# Editing a minibinder against a Paramuricea clavata protein

The target is a protein from Paramuricea clavata, labelled only "Partial", and the sequence may represent one domain of it.

Target sequence: MFQDTDYNFALLKPTAQSSTLRHSDVGYFLSKYAVDGIKADSCKTTGIASCAHLSSVENQWWRVDFQILIPVARVVFTNRKDYPGHNGLANFEIKIGNSLENEGRNNPKCGGQHSVPHAETKEISCLPPLIGRYLVVQSFHSQLLLIIEIEVFAAGL

Starting binder: PTRLEKLEEILDEFKASKDPNKKKYAVEALMNVVPDIVDKEQGANLLLFDDFLLEAYIDTLIEEEQ

Predicted starting complex, target first:
């Protein structure tokens, strides 16, 4: 299974999110920054936005399109390491499937409700693996969703 | 003044202020100007933001108004 742990199916894949935060000094916190392969410590570096960051708590979601069907087994989240008072990954669900109905939020759920502690990287397992083209992170937390990086690994050979 | 002008004023005052209560004043002003977006619950959440994040939030509202 070492090939599955080495291949991130989310890397540089098309993304979307329900809202996008902007700061005039650093730019837009685009959905694609969650899958750019850069595990920055903060959402800003040298005047450039470095994470996916939403701007509204209303039905907040982030999505990646793998462009193929994969059996998702593990999803790894990297949280920000600065600003310990803000944790946008404190209460979320992962939806994985083949439908864009309701922006992909109606797809089957990987496990239950999840959290990633501040400053941590956490692996979440889908047991059993879920086959899908789309992965959606849907937050139910009152703080804005943000993702430094998300990595997605498929079930084995 | 327009809603856009009010939001710009809130951001400018927040960025310029040295008052330790500036965040509270900015959030109160947001609740008056955009109550449909910043209600009581969201106002409480905004008070937990650091200055950078609150600036970003207001800046995003300004852009959406344009």
């Amino acid at each position: 299974m070492f090939q599955d742990t080495d291949y991130n199916f989310a890397l540089l894949k098309p993304t979307a999110q329900s809202s996008t935060l902007r700061h005039s000094d650093v730019g837009y916190f685009l959905s694609k920054y969650a899958v750019d392969g850069i595990k920055a410590d903060s959402c800003k570096t040298t005047g450039i936005a470095s994470c996916a960051h939403l701007s509204s708590v209303e039905n907040q979601w982030w999505r990646v399109d793998f462009q193929i069907l994969i059996p998702v087994a593990r999803v790894v989240f990297t949280n920000r390491k600065d600003y310990p008072g803000h944790n946008g990954l404190a209460n979320f669900e992962i939806k994985i499937g083949n439908s864009l109905e309701n922006e992909g939020r109606n797809n089957p759920k990987c496990g239950g409700q999840h959290s990633v502690p501040h400053a941590e990287t956490k692996e979440i397992s889908c047991l059993p693996p879920l086959i899908g083209r789309y992965l959606v992170v849907q937050s139910f937390h009152s703080q804005l969703l943000l993702i430094i990086e998300i990595e997605v690994f498929a079930a084995g050979l | 003044p327009t809603r856009l002008e009010k939001l710009e004023e809130i951001l400018d005052e927040f960025k310029a202020s040295k008052d330790p209560n500036k965040k509270k004043y900015a959030v109160e002003a947001l609740m008056n100007v955009v109550p449909d977006i910043v209600d009581k619950e969201q106002g409480a959440n905004l008070l937990l933001f650091d200055d950078f994040l609150l600036e970003a939030y207001i800046d995003t509202l300004i852009e959406e108004e344009q």

All structures and binding outcomes here are computational predictions, not experimental measurements.

## Step 1: F52L

With F52L in place, the binder is predicted to fall far below the reference, meaning the best design so far, here the starting sequence. Binder F52, in helix 4, rests against target H23, V26, F29 and K44. Leucine yields no reliable binding arrangement, which suggests that a smaller, branched side chain cannot replace the broad ring. The edit is discarded.

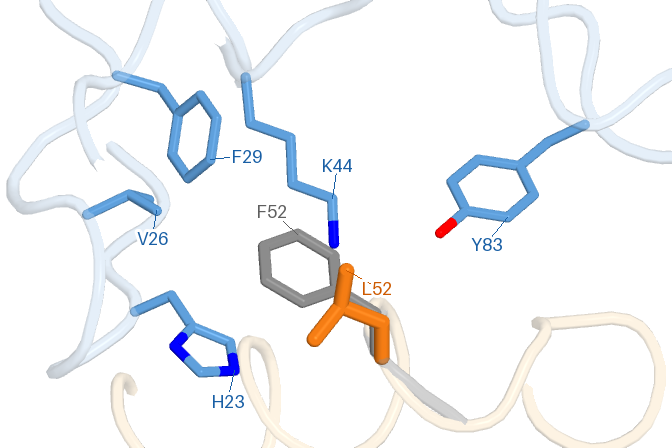
F52L overlaid on the reference pose, with the old side chain gray, the new one orange, and target H23, V26, F29, K44 and Y83 blue. Throughout, dashed lines are the polar contacts of just the one model drawn; the text goes by what most predictions agree on, which may be fewer bonds.

## Step 2: A56G

If the binder carries A56G, it is expected to bind about as strongly as the reference. Binder A56, in helix 4, nestles against target L21 and H23, which glycine only grazes. New packing of binder L53 on target H53 and binder E55 on target H23 may compensate, although E55 also nears the like-charged target D25. A tie leaves the reference unchanged.

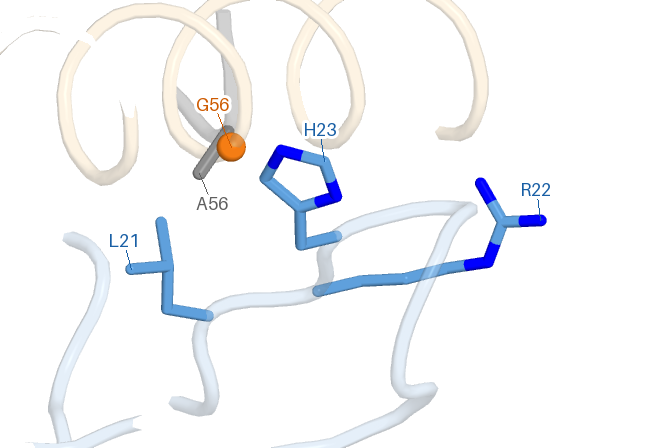
A56G beside target L21, R22 and H23.

## Step 3: A56P

The prediction marks A56P as probably a much worse binder. The alanine's fit against target L21 and H23 gives way to an uncertain complex. Proline lacks the backbone hydrogen needed for helical hydrogen bonding, so it may distort helix 4. Alanine stays.

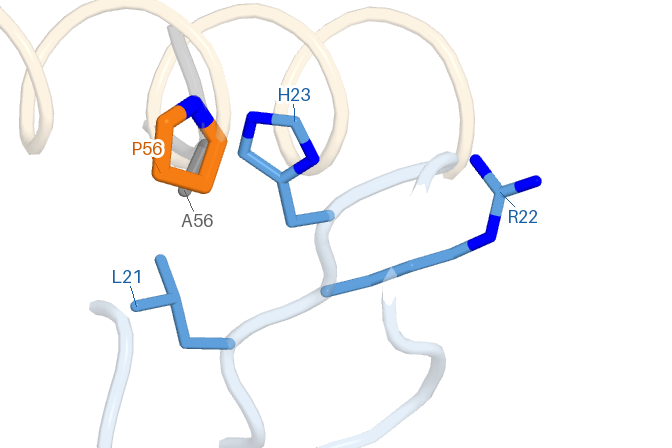
A56P overlaid on the reference pose, near target L21, R22 and H23.

## Step 4: A56E

Predicted binding under A56E is severely impaired, and the binder cannot be placed with confidence. A long, charged glutamate probably does not fit where the alanine methyl meets target L21 and H23. The edit is dropped.

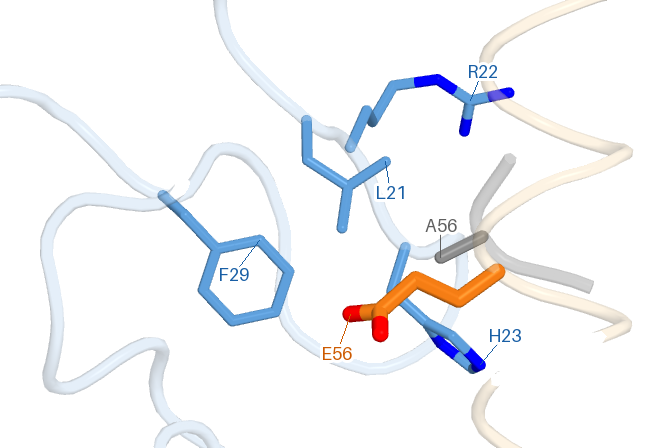
A56E among target L21, R22, H23 and F29.

## Step 5: E64D

After E64D, the computed affinity is about the same. Binder E64, near the end of helix 4, only brushes target S55, and aspartate makes no lasting target contact. There seems to be little to lose here, and E64 remains.

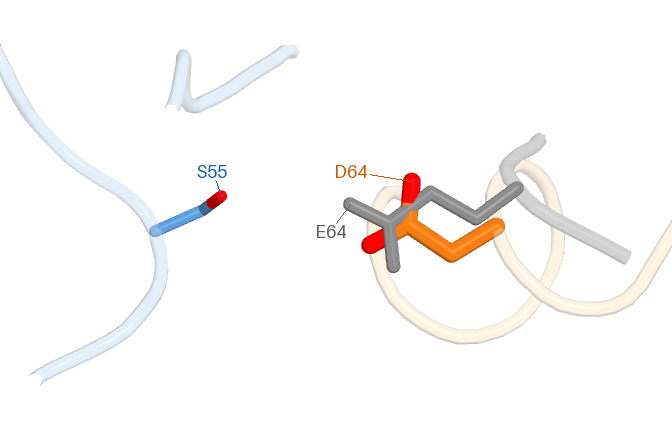
E64D near target S55.

## Step 6: F52Y

The model estimates that F52Y diminishes binding. Tyrosine retains the ring that meets target H23, V26, F29 and K44, yet no dependable complex emerges. Its hydroxyl may crowd the site or be costly to bury. Phenylalanine is kept.

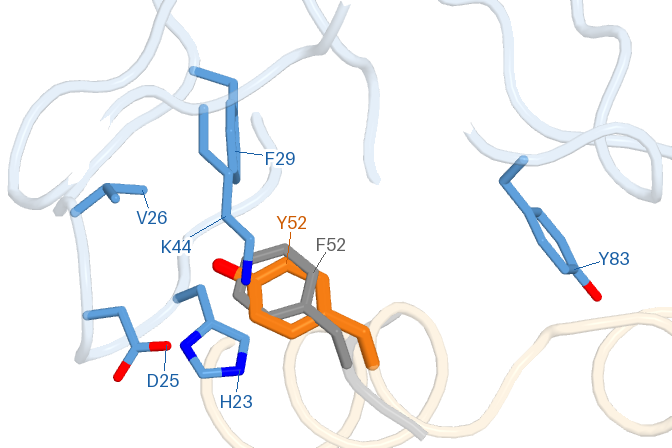
F52Y with target H23, D25, V26, F29, K44 and Y83.

## Step 7: D59E

With D59E in place, the binder is predicted to outbind the reference. Binder D59, in helix 4, forms a salt bridge with target R22 and a hydrogen bond to the backbone of target S24. Glutamate keeps these and also bonds to the S24 side chain, plausibly because its extra methylene extends its reach. Binder T60 gains packing against target L21 as well. D59E enters the reference.

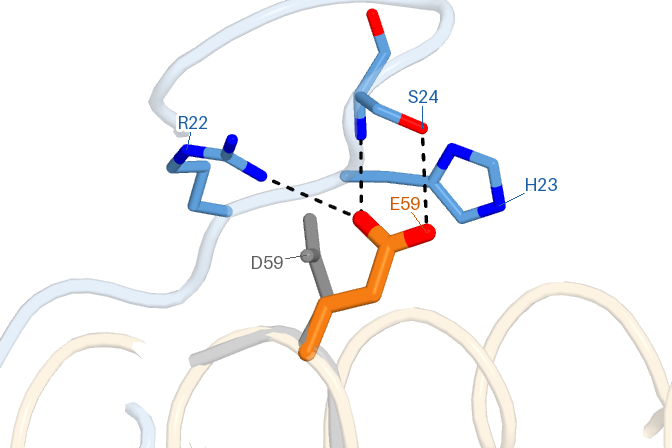
D59E beside target R22, H23 and S24.

## Step 8: N45Y

If the reference receives N45Y, it is expected to bind far less strongly. Binder N45, in helix 3, hydrogen-bonds to the backbone and side chain of target S142 and leans on target Q143. Tyrosine touches both residues but loses the hydrogen bonds, suggesting that bulk cannot replace a well-placed amide. Asparagine stays.

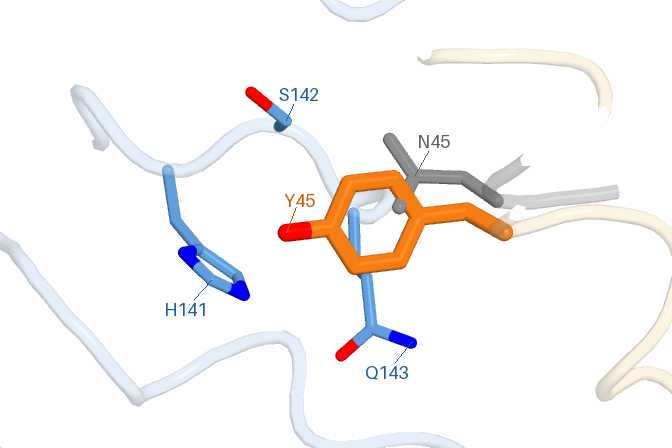
N45Y beside target H141, S142 and Q143.

## Step 9: Q42F

Q42F is probably a neutral change, according to the prediction. Binder Q42, in helix 3, skims target V57 and S142, whereas phenylalanine settles against target V57 and L144. However, binder Y57 loses its packing with target L144, as does binder T60 with target L21. The gains and losses may cancel, and Q42 is retained.

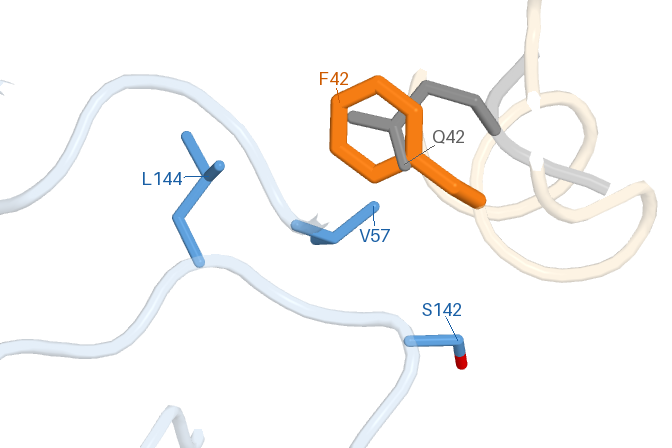
Q42F near target V57, S142 and L144.

## Step 10: E63M

Modelled binding under E63M is impaired. Binder E63, in helix 4, pairs with the positive charge of target R22 and both hydrogen-bonds to and lies against target Y28. Methionine touches the same residues without the polar bonds, whose loss probably explains the decline. Glutamate stays.

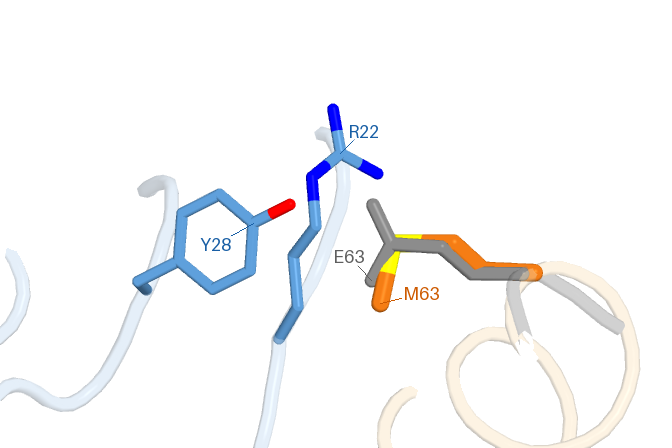
E63M beside target R22 and Y28.

## Step 11: Y57E

After Y57E, the predicted affinity is much lower. Binder Y57, in helix 4, lies against target L144, while the variant has no trustworthy placement. A carboxylate is a poor partner for leucine, and losing the ring might also disturb the binder's own packing. The edit is rejected.

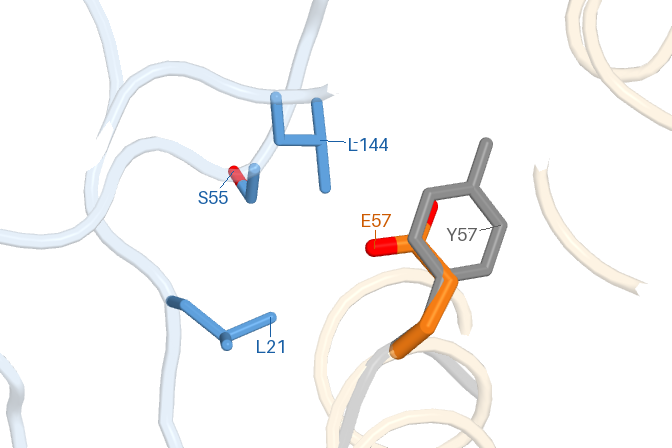
Y57E overlaid on the reference pose, near target L21, S55 and L144.

## Step 12: F52N

The model estimates that F52N sharply diminishes binding. With a small polar amide replacing the ring against target H23, V26, F29 and K44, the complex is again uncertain. Together with leucine and tyrosine, this points to a need for a large, flat, nonpolar side chain. F52 remains.

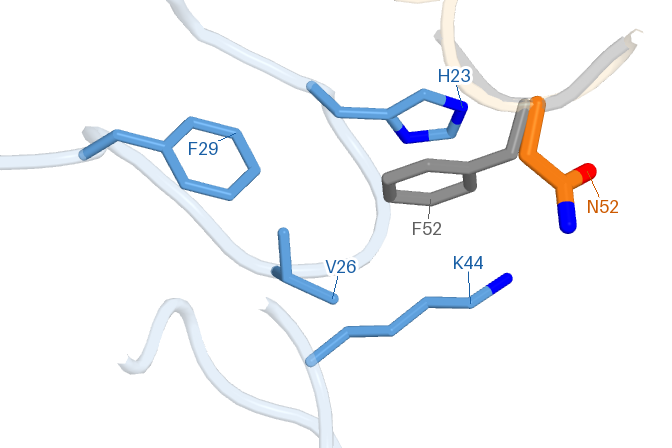
F52N overlaid on the reference pose, among target H23, V26, F29 and K44.

## Step 13: E41R

With E41R in place, the binder is predicted to underperform the reference. Binder E41, in helix 3, sits against target S142, which arginine hardly contacts. That small loss does not clearly explain the result, and the charge reversal may contribute. E41 is kept.

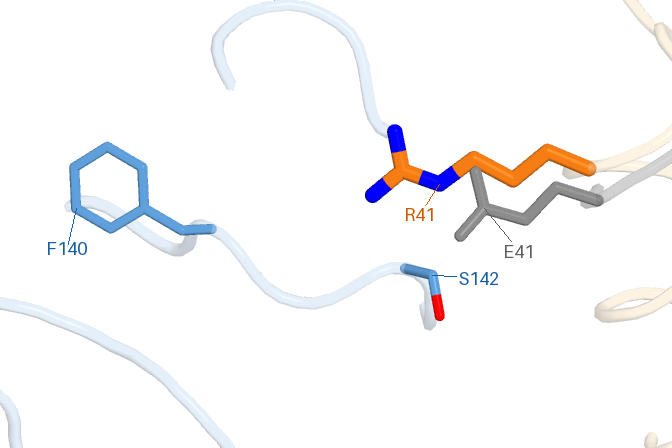
E41R near target F140 and S142.

## Step 14: E59N

If the binder carries E59N, it is expected to bind far less strongly. Asparagine preserves the hydrogen bonds to target S24 but forfeits the salt bridge to target R22, suggesting that charge matters. Binder E55 also loses its hydrogen bond to target H23, and binder T60 its packing with target L21 and S55. The edit is dropped.

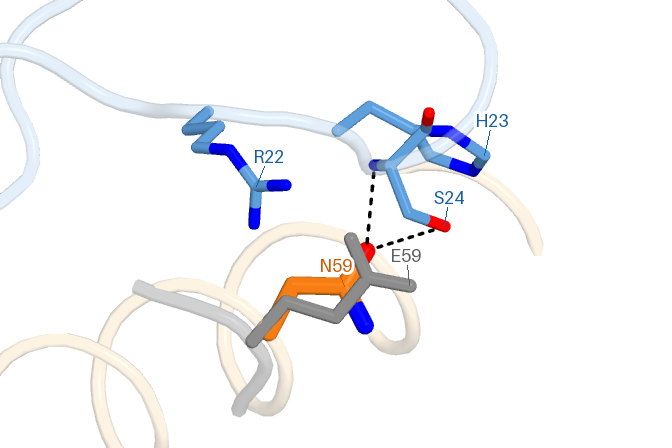
E59N beside target R22, H23 and S24.

## Step 15: E59S

The prediction rates E59S as probably a much worse binder. The short, neutral serine scarcely reaches target R22 and loses both the salt bridge and the bonds to target S24. New packing of binder E55 against target H23 apparently cannot compensate. Glutamate stays.

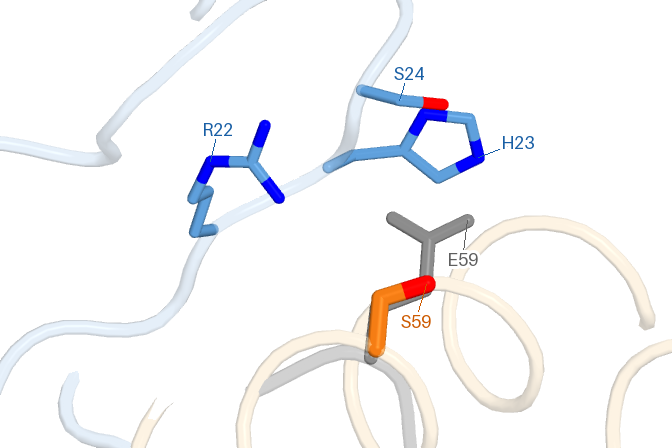
E59S beside target R22, H23 and S24.

## Step 16: L53F

Predicted binding under L53F is greatly improved. Binder L53, in helix 4, makes only glancing contact with target L21, H53, R80, Y83 and H86. Phenylalanine fits against target L21, F29, C43, K44 and H53, apparently filling a hollow that leucine leaves open. Binder Q42 also gains a hydrogen bond to the backbone of target S142. L53F joins D59E in the reference.

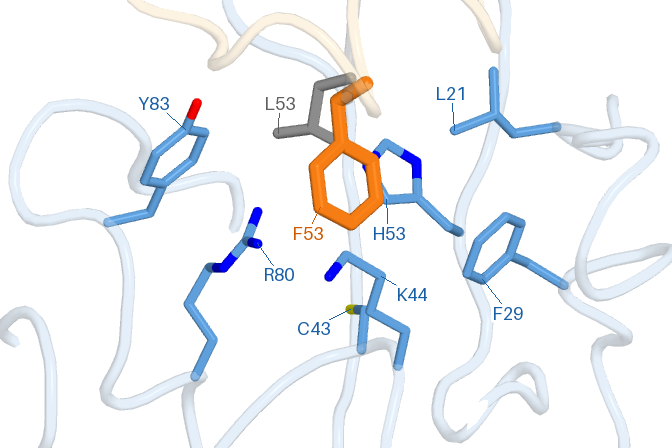
L53F among target L21, F29, C43, K44, H53, R80 and Y83.

## Step 17: E55F

After E55F, the computed affinity is about the same. Binder position 55, in helix 4, trades a hydrogen bond with target H23 for packing against it, and binder E59 gains packing with target S24. The exchange seems even, so E55 remains.

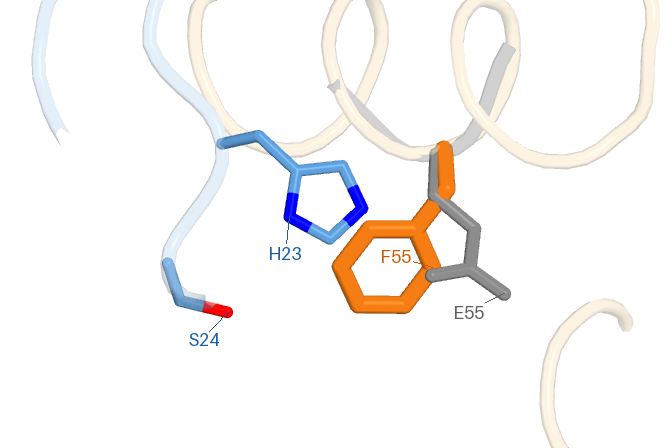
E55F beside target H23 and S24.

## Step 18: F53H

The model estimates that F53H greatly diminishes binding. The binder's new histidine hydrogen-bonds to target H53 and rests against target H53 and H86, but gives up the packing with target L21, F29, C43 and K44. Binder F49 also loses its packing with target H86. A smaller, polar ring seems unable to replace the buried nonpolar surface, and phenylalanine is kept.

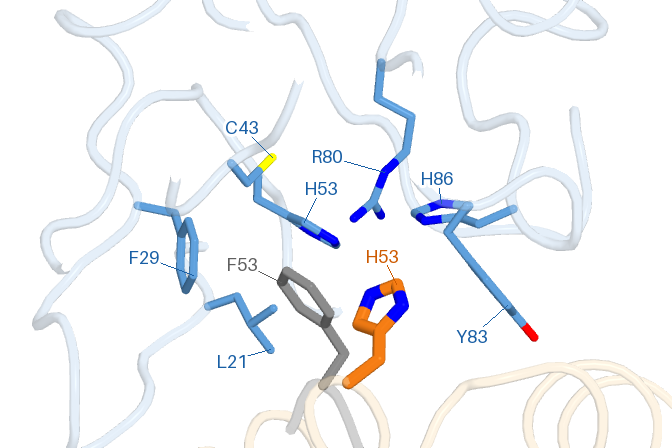
F53H among target L21, F29, C43, H53, R80, Y83 and H86.

## The resulting design: L53F/D59E

The best design overall carries L53F/D59E and has a confidently modelled interface. It is predicted to bind far better than the starting binder.

Final binder: PTRLEKLEEILDEFKASKDPNKKKYAVEALMNVVPDIVDKEQGANLLLFDDFFLEAYIETLIEEEQ

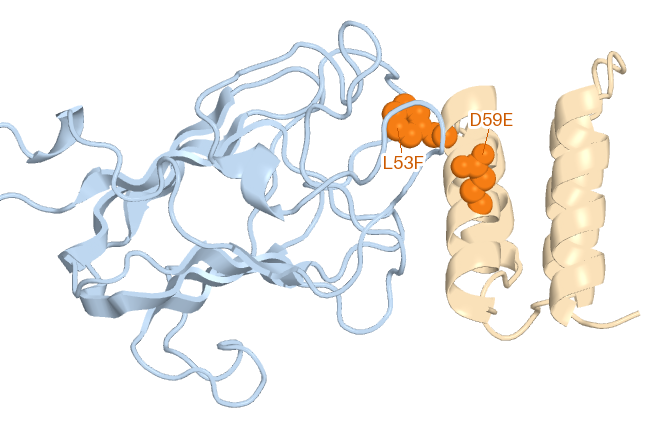
The whole final complex, with the target pale blue, the binder pale orange and the side chains changed by L53F/D59E as orange spheres.

## What this target wants from a binder

The predictions favor a binder that lays helix 4 across the target's loops, with phenylalanine at binder positions 52 and 53. F52 covers target H23, V26 and K44, while F53 fills the space beside target L21, F29 and C43. Smaller or more polar replacements fare worse at both. Binder position 56 suits a small residue, with proline and glutamate best avoided, and position 57 favors tyrosine over glutamate against target L144.

Around this core, the predictions favor polar side chains with the right reach. Binder E59 and E63 hydrogen-bond to target S24 and Y28, respectively. The neutral replacements tried fare worse, although the salt bridges to target R22 seen earlier are not evident in the final model. On binder helix 3, beside target S142, N45 is favored over tyrosine and E41 over arginine.

Binder positions 42, 55 and 64 each tolerate the one replacement tried, without benefit. An added aromatic ring therefore does not guarantee better predicted binding: it seems to pay where it fills a poorly occupied space without sacrificing existing contacts.